The most distinctive residue of this site is an arginine near the start of the target's chain, a lone positive charge that leads into a short run rich in phenylalanine. The target is a 3CxxC-type domain-containing protein from Sordariomycetes, and the sequence shown may be only one domain of it. The binder is an antibody Fv, made of a heavy variable domain (VH) and a light variable domain (VL). Every statement about binding below rests on computed interface scores, not laboratory data, and the structures are likewise modelled.

Target sequence: MSTETRFSFMFPSLHDEIVDAVTEDMGEPWFNHDEDDVHADNEYATHVMGRFTCDNPTCSKGSWGSKKVAILIQRYRNNGYNAIVFNQRCGSCNALGTFEIDEKSYIERVAYRLKKWAGVRMERQPYSTKKGLPHRRELCEGCRLGYCQEG

Starting design: VH: QVQLVQSGAEVKKPGASVKLSCKASGFTLGTSFISWVRQAPGQGLEWMGEILSIFGIINYAQKFQGRVTITADTSTSTAYMELSSLRSEDTAVYYCARLRYEYESGGTSSSDVYFSSWGQGTLVTVSS VL: DIQMTQSPSSLSASVGDKVTITCHASQGIKNFLAWYQQKPGKAPKPLIYAASKLASGVPSRFSGGGSGADYTLTISSLQPEDFATYYCQQLYSLPYTFGQGTKVEIK

The two are predicted to dock like this:
């Protein structure tokens, strides 16, 4: 049986939502499926929200929420983008688990970044949490503890 | 086109430290996990740790915790590994390796991983 | 830590033979398993990822199988360039761990 445990995630199914969110302001973006493409001309590291579940059968951890899920947003020429979300590891067993993204936070963060790169004048950042670049090792520590409720 | 080029061989005495470099080209260093893996003479491969520098994520194998420091300088596209308090059993070839994400065809949201690119290796000899 | 145990430790075979190497993990690893080939004095080269998928540029005579805790690498028709040491590796849980290696010698 194939499991859906992963190292990282892309969400091409959310591309239409991104298009709806940005096109009037910056024109239609296109989603680049390639990861680590050297042709990215800008990138921004920030956070989204989601819920992780440890599915390691030798581990008693369950699920945890996180407001500090690492997302790398990459820009490509002609309104291209990619957004890569990195899994967290279980704080008890260090294994990968399953992940359910908070789609609203993804759409808001990616759309905001694309518009900002396009020079669109923005109101205050919609997340209001003052979250920017991730803290070193904080994501790993949250995963190791198994309780990542704080943004 | 992806390349990892490592610094040259080192000879050290027990108790010393060594700092190895791994220069990347053909990809953006800071957005890929870079691992350090060593191989003692005639033995197998041993993962030491990893860095994803754009997020400041660093993980070490517990065996090396406290002795290993992995860093990266994205302005020079170079990753580093420093191992302190060297012992004769630290004699090994040290590799840097890039973790590659592979997505299934059809644009799925999931990736599989493996070490796709390896540096040529750096021999560190610790002589007593 | 997840221990990876390969079998056999070494083998000798003739060109054209089918070779099978096994890898046992101390727990299930959800197909986060890769195989590498290493020739003397060289860095490892990826062969298989996700238990059964071929890495780019790898000849189709290499195949991987298995699930759960038990995996195999098969070379369907051994070629002279296939003499090497082969390693499995799990990538499910940190620290990433390798099998001890299987040396394949061409007779």
């Amino acid at each position: 049986m194939s499991t859906e445990t992963r190292f990282s995630f892309m969400f091409p199914s959310l591309h239409d939502e991104i298009v709806d969110a940005v096109t009037e302001d910056m024109g239609e973006p296109w989603f680049n499926h390639d990861e680590d493409d050297v042709h990215a001309d800008n990138e921004y590291a920030t956070h989204v929200m989601g819920r992780f579940t440890c599915d390691n059968p030798t581990c008693s951890k369950g699920s945890w929420g996180s407001k500090k899920v690492a997302i790398l947003i990459q820009r490509y020429r002609n309104n291209g983008y990619n957004a890569i979300v990195f899994n967290q590891r279980c704080g008890s067993c260090n294994a990968l688990g399953t992940f359910e993204i908070d789609e609203k936070s993804y759409i808001e963060r990616v759309a905001y970044r694309l518009k900002k790169w396009a020079g669109v004048r923005m109101e205050r950042q919609p997340y209001s949490t003052k979250k920017g670049l991730p803290h070193r090792r904080e994501l790993c520590e949250g995963c190791r503890l198994g309780y990542c409720q704080e943004g | 086109q992806v390349q990892l080029v490592q610094s040259g061989a080192e000879v050290k005495k027990p108790g010393a430290s060594v700092k190895l470099s791994c220069k990347a080209s053909g990809f953006t260093l800071g957005t890929s996990f870079i691992s350090w893996v060593r191989q003692a003479p005639g033995q197998g491969l041993e993962w030491m740790g990893e860095i994803l520098s754009i997020f400041g994520i660093i993980n070490y194998a517990q065996k090396f915790q406290g002795r290993v420091t992995i860093t990266a300088d994205t302005s020079t596209s170079t990753a580093y590994m420093e191992l302190s308090s060297l012992r004769s059993e630290d004699t090994a070839v040290y590799y840097c390796a890039r973790l590659r994400y592979e997505y299934e065809s059809g644009g799925t949201s999931s990736s599989d991983v493996y070490f796709s690119s390896w540096g040529q290796g750096t021999l560190v000899t610790v002589s007593s | 830590d997840i221990q990876m145990t390969q079998s056999p430790s070494s083998l000798s075979a003739s060109v054209g033979d089918k070779v099978t190497i096994t890898c046992h993990a101390s727990q299930g690893i959800k197909n986060f398993l890769a195989w590498y080939q290493q020739k003397p004095g060289k860095a490892p080269k990826p062969l298989i990822y996700a238990a059964s998928k071929l890495a780019s540029g790898v000849p189709s005579r290499f195949s991987g199988g298995g699930s759960g805790a038990d995996y195999t690498l098969t070379i369907s028709s051994l070629q002279p360039e296939d003499f090497a040491t082969y390693y499995c590796q799990q990538l499910y849980s940190l620290p990433y761990t390798f099998g001890q290696g299987t040396k394949v010698e061409i007779k």

Residues are numbered sequentially along each chain, not by an antibody numbering scheme. The arginine is target Arg6, and the run that follows it is Phe7, Ser8, Phe9, Met10 and Phe11. In the starting model, the long CDR-H3 of VH lay along this stretch: Ser109 and Ser111 formed backbone hydrogen bonds with Met10 and Ser8, Ser110 hydrogen-bonded to Arg6, and Leu99, Tyr101 and Val113 rested on Phe7. CDR-H2 covered a nonpolar patch formed by target Ala45, Ala70, Ile71, Leu72 and Phe86, with VH Phe55 at its centre. VL occupied the other side, where CDR-L1 and CDR-L3 met target Thr5, Arg6, Asp55, Asn56, Thr58, Arg89 and the segment from Cys93 to Leu96. Each step below was compared with the running best, which at the outset was the starting design.

**Step 1: Y103N and S110Q in VH, S93D in VL**

This step made two replacements in CDR-H3, Y103N and S110Q, and one in CDR-L3, S93D. Together they are predicted to bind far worse, and the running best stayed as it was. Beforehand, VH Tyr103 hydrogen-bonded to target Ser8 and lay against Met10 and Glu35, while VH Ser110 both hydrogen-bonded to and touched Arg6. The side chain of VL Ser93 hydrogen-bonded to the backbone of target Cys93 and touched Ala95. The variant could not be placed reliably on the target, so there are no new contacts to compare. The loss of the broad aromatic ring at position 103 may have contributed, but the three replacements were never separated.

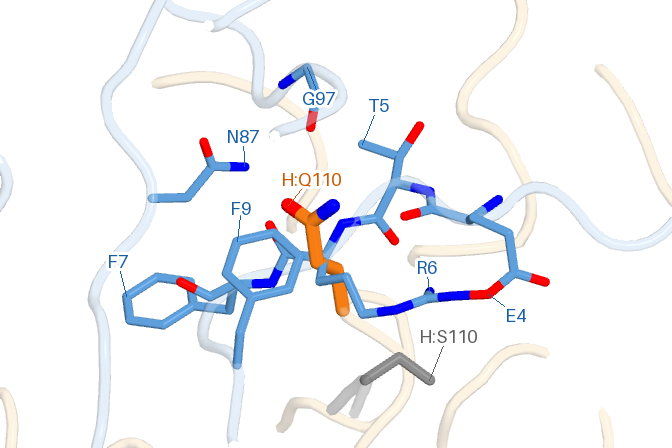
VH S110Q, with the variant laid onto the earlier design's pose: the old side chain is gray, the new one orange, and the target's residues, including Arg6, Phe7 and Phe9, blue. These views use one predicted model apiece and draw its polar contacts as dashes; the text follows the consensus of the predictions, so the two can differ.

**Step 2: I58Q in VH**

The replacement I58Q, in CDR-H2, is predicted to be tolerated, with binding about the same. It was not carried forward. Neither VH Ile58 nor Gln58 made a lasting contact with the target. An exchange of a nonpolar side chain for a polar one probably mattered little here because the position lies outside the modelled contact surface.

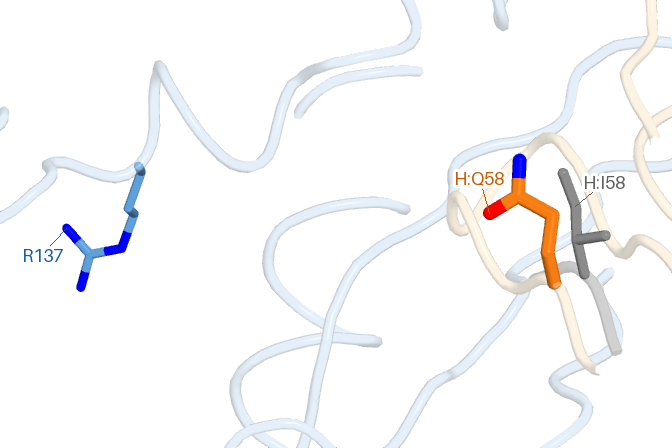
VH I58Q, shown with target Arg137.

**Step 3: K30G in VL**

In CDR-L1, the replacement K30G is expected to give a far weaker binder, and it was set aside. VL Lys30 had rested against target Thr5 and Asp55, and its side chain had hydrogen-bonded to the backbone of Asp55. The model found no dependable placement for the glycine variant, so its own contacts cannot be described. Glycine has no side chain with which to replace those of lysine, and it also removes a positive charge from beside an acidic residue; this is the likeliest reason for the predicted loss.

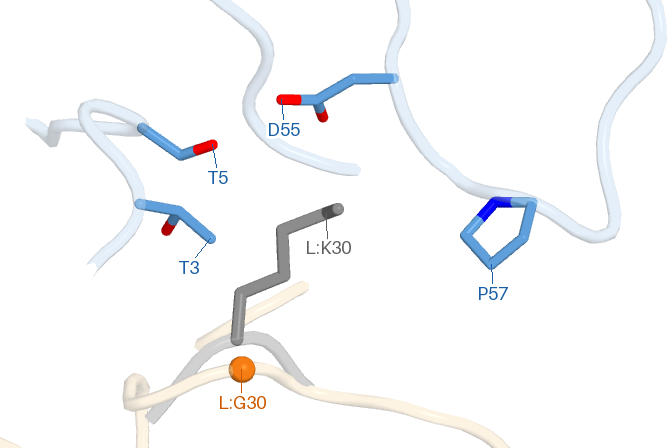
VL K30G, with the variant laid onto the earlier design's pose, beside target Thr3, Thr5, Asp55 and Pro57.

**Step 4: L52F in VH**

The replacement L52F, in CDR-H2, is predicted to bind better and became the running best. VH Leu52 had lain against target Phe86, and Phe52 did the same. The partner did not change, so the contact list alone does not account for the gain. A plausible reading is that a larger, aromatic side chain suits an aromatic partner better than leucine does.

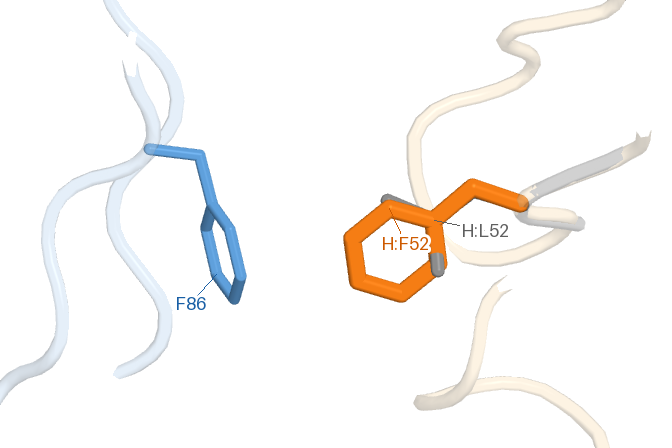
VH L52F, with the old binder laid onto the new pose, next to target Phe86.

**Step 5: Y101R in VH**

Made on the design carrying Phe52, the CDR-H3 replacement Y101R is expected to be a stronger binder again, and it was carried forward. VH Tyr101 had lain against target Phe7 and Phe86. Arg101 kept both of these contacts and added a salt bridge with Glu35. The gain probably owes something to this pairing of opposite charges. The attribution is not clean, however, because the whole pose shifted: VH Ser110 now touched Phe9 and VH Ser111 gained a backbone-to-backbone hydrogen bond with Phe7, while VL Tyr96 lost its packing against Arg89.

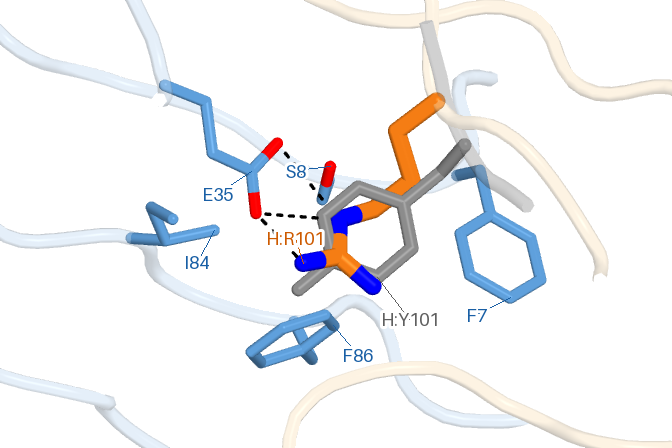
VH Y101R, with target Phe7, Ser8, Glu35, Ile84 and Phe86.

**Step 6: Y92R in VL**

The replacement Y92R, in CDR-L3, is predicted to be damaging, and the running best was kept. VL Tyr92 had lain against target Asn56 and Ala95, while its backbone hydrogen-bonded to Arg89 and to the backbone of Leu96. Arg92 formed a salt bridge with Asp55 and kept both the contact with Ala95 and the backbone bond to Arg89. It lost the packing on Asn56, and its bond to the backbone of Leu96 now came from the side chain. Nearby, VL Gln27 lost its contacts with Thr58 and VL Ser93 its bond to the backbone of Cys93, although VL Leu94 gained a backbone hydrogen bond to Asn94. The new charge pair apparently did not make up for the lost tyrosine ring and the disturbed neighbours.

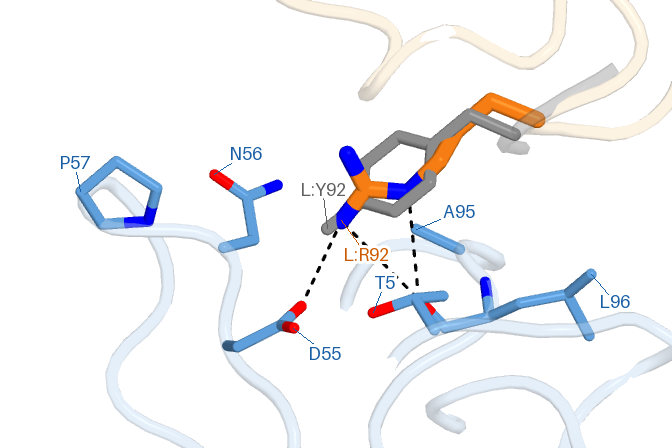
VL Y92R, with target Thr5, Asp55, Asn56, Pro57, Ala95 and Leu96.

**Step 7: G107R in VH**

At position 107 in CDR-H3, the replacement G107R is predicted to bind about as well as the running best, which was left unchanged. VH Gly107 had only grazed target Pro12. Arg107 made contact with Ser13, both by packing and through hydrogen bonds from its backbone. These additions brought no predicted benefit, perhaps because uncharged Ser13 offers no partner for the arginine's charge.

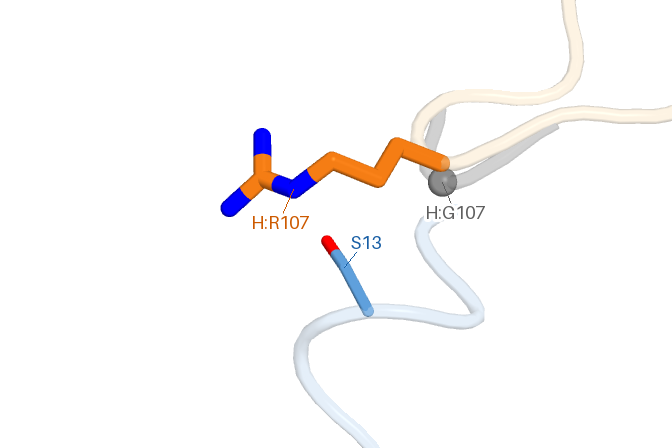
VH G107R, with target Ser13.

**Step 8: F33H in VH**

The CDR-H1 replacement F33H is predicted to be tolerated, leaving binding roughly level, and phenylalanine was retained. VH Phe33 lay against target Phe7, and His33 did too. Both side chains are aromatic, which may be why the exchange made so little difference.

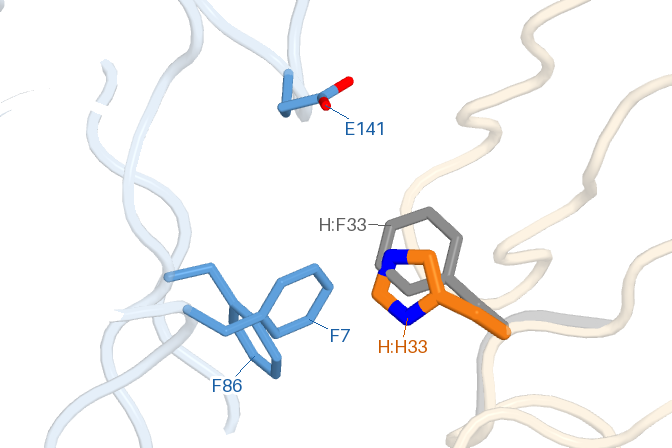
VH F33H, near target Phe7, Phe86 and Glu141.

**Step 9: S93T in VL**

Binding is expected to be essentially unchanged by the CDR-L3 replacement S93T, and serine stayed in place. The side chain of VL Ser93 had hydrogen-bonded to the backbone of target Cys93 and touched Ala95. Thr93 lost that bond but lay against both Asn94 and Ala95. The small additional packing may have offset the missing hydrogen bond.

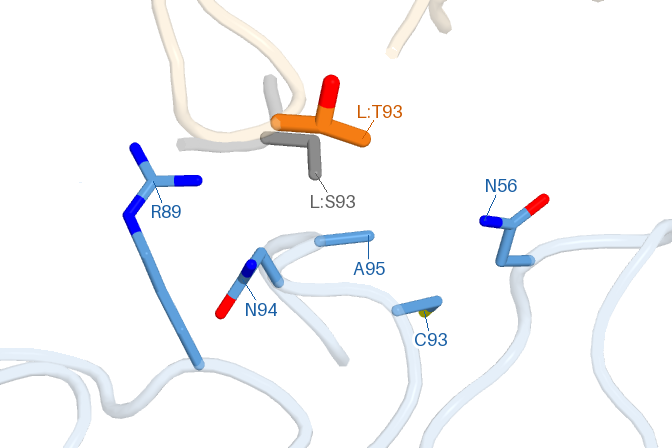
VL S93T, with target Asn56, Arg89, Cys93, Asn94 and Ala95.

**Step 10: S32Y, S109L and D112Y in VH**

Three replacements were made together in VH: S32Y in CDR-H1, and S109L and D112Y in CDR-H3. The combination is predicted to be advantageous, and all three were carried forward. VH Ser32 had made only slight contact with target Asp37, whereas Tyr32 lay against it. Leu109 preserved the backbone-to-backbone bond that Ser109 had formed with Met10, and widened its packing from Pro12 alone to Met10, Pro12 and His33. At position 112, aspartate had formed a salt bridge with Arg6; tyrosine exchanged this for a hydrogen bond while still resting against the arginine. Elsewhere, VH Arg101 gained packing on Glu35, and VL Gln27 lost a hydrogen bond to Thr58. The larger side chains probably helped by covering more of the target, but the share of each replacement is unknown.

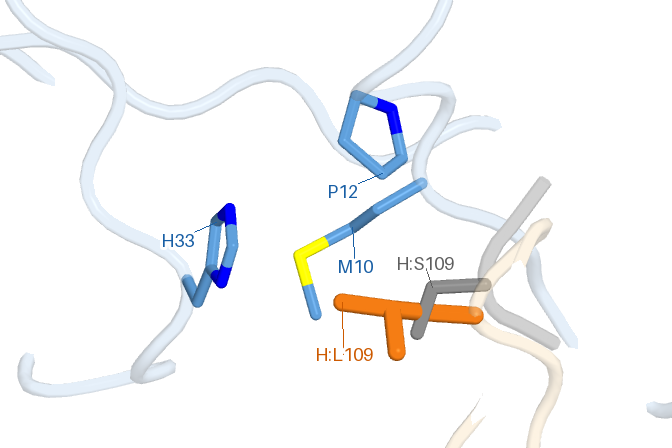
VH S109L, with target Met10, Pro12 and His33.

**Step 11: G56S in VH**

The CDR-H2 replacement G56S is predicted to make no real difference, and glycine was kept. Neither VH Gly56 nor Ser56 held a steady contact with the target. A small polar side chain probably had nothing within reach to engage.

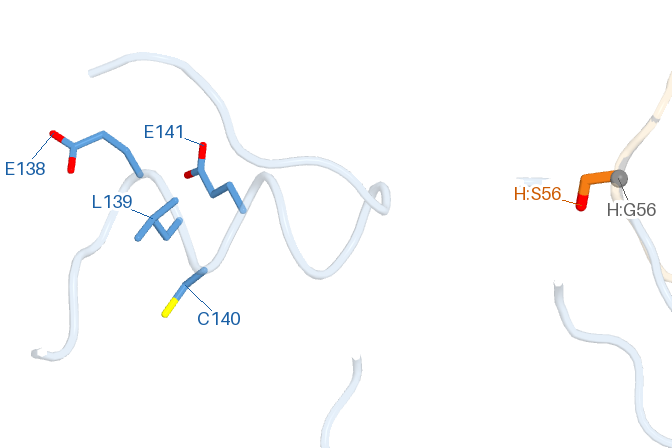
VH G56S, near target Glu138, Leu139, Cys140 and Glu141.

**Step 12: I58P and T108L in VH, L94G in VL**

This step combined I58P in CDR-H2, T108L in CDR-H3 and L94G in CDR-L3. The result is expected to be a far weaker binder, and none of the three was kept. VH Pro58, like Ile58, made no lasting contact, and VH Leu108 lay against target Phe11 just as Thr108 had. The direct loss was in VL, where Leu94 had packed against Arg89 and Asn94 and formed a backbone-to-backbone hydrogen bond with Asn94; Gly94 kept none of this. The pose also shifted, and VH Phe55 lost its contacts with Ile71, Leu72 and Phe86, while VL Tyr92 gained one with Leu96. The missing leucine side chain is a reasonable suspect, but the contacts cannot show which replacement caused the shift.

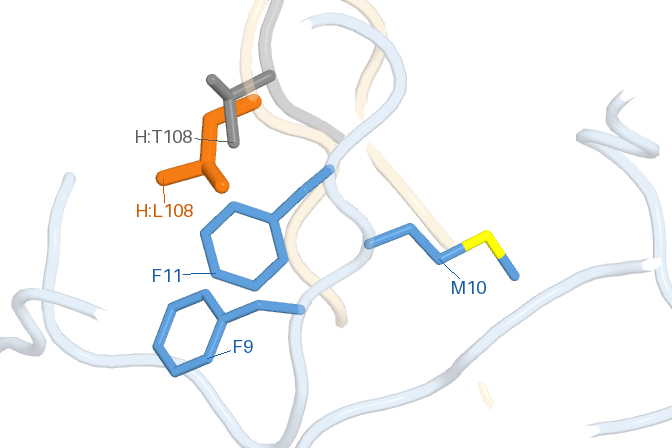
VH T108L, with target Phe9, Met10 and Phe11.

**Step 13: G56W in VH**

Position 56 in CDR-H2 was changed again, this time by G56W, which is predicted to bind about as well as the running best and was not adopted. VH Gly56 had no steady contact, whereas Trp56 lay against target Leu139. In the same model, VH Tyr32 lost its packing on Asp37. The new nonpolar contact and the loss elsewhere may roughly have cancelled out.

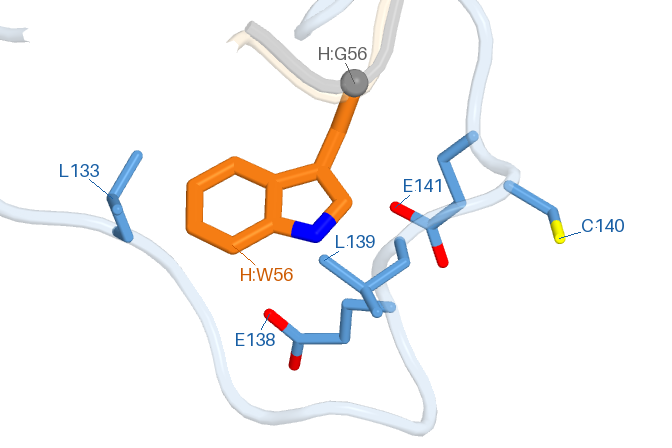
VH G56W, with target Leu133, Glu138, Leu139, Cys140 and Glu141.

**Step 14: Y112F in VH**

The CDR-H3 replacement Y112F is predicted to be tolerated, with no clear change, and tyrosine was retained. VH Tyr112 had both hydrogen-bonded to and packed against target Arg6. Phe112 kept only the packing. The ring therefore seems to matter more here than the hydroxyl group.

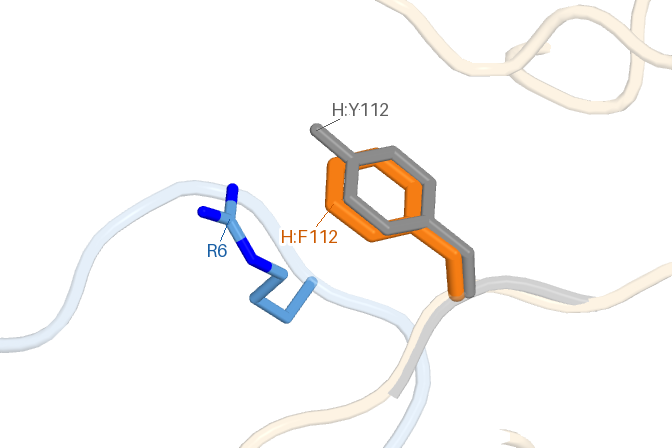
VH Y112F, with target Arg6.

**The final design**

The best design overall was the one reached at step 10. It carries S32Y, L52F, Y101R, S109L and D112Y, all in VH, and is predicted to bind far better than the starting design.

Final design: VH: QVQLVQSGAEVKKPGASVKLSCKASGFTLGTYFISWVRQAPGQGLEWMGEIFSIFGIINYAQKFQGRVTITADTSTSTAYMELSSLRSEDTAVYYCARLRREYESGGTLSSYVYFSSWGQGTLVTVSS VL: DIQMTQSPSSLSASVGDKVTITCHASQGIKNFLAWYQQKPGKAPKPLIYAASKLASGVPSRFSGGGSGADYTLTISSLQPEDFATYYCQQLYSLPYTFGQGTKVEIK

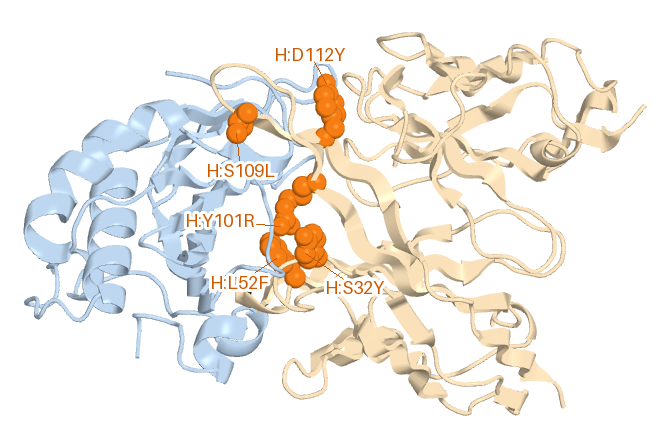
The whole final complex, with the target pale blue, the binder pale orange, and the side chains that differ from the start shown as orange spheres.

**What this target wants from a binder**

The predictions favor a CDR-H3 that runs along target Arg6 to Pro12, holding the strand through backbone hydrogen bonds and covering its side chains. At VH position 101, they favor arginine, which can reach Glu35 while still lying against Phe7 and Phe86. At 112, an aromatic residue beside Arg6 appears suitable, with or without a hydroxyl group. Leucine at 109 and tyrosine at 32 belonged to a favorable combination, but neither was tested alone.

Around the nonpolar patch, phenylalanine at VH 52 is preferred to leucine against Phe86, and an aromatic residue at VH 33 suits Phe7. VH positions 56 and 58 offer little: serine and tryptophan at 56, and glutamine at 58, changed almost nothing, while proline at 58 appeared only within a damaging combination.

On the VL side, the predictions favor keeping Lys30 beside Asp55 and Tyr92 against Asn56 and Ala95. Position 93 accepts serine or threonine. Leu94 is best left alone, although the evidence against glycine there comes from a mixed step. The same caution applies to VH Tyr103 and Ser110, and to aspartate at VL 93.

The main things to avoid are stripping away a side chain that already holds the target, as K30G did, and trading a well-packed aromatic ring for a charge, as Y92R did. An added charge looked useful at VH 101, where the existing packing survived and an acidic partner was within reach. New contacts alone were no guarantee of a predicted gain, as G107R and G56W both showed.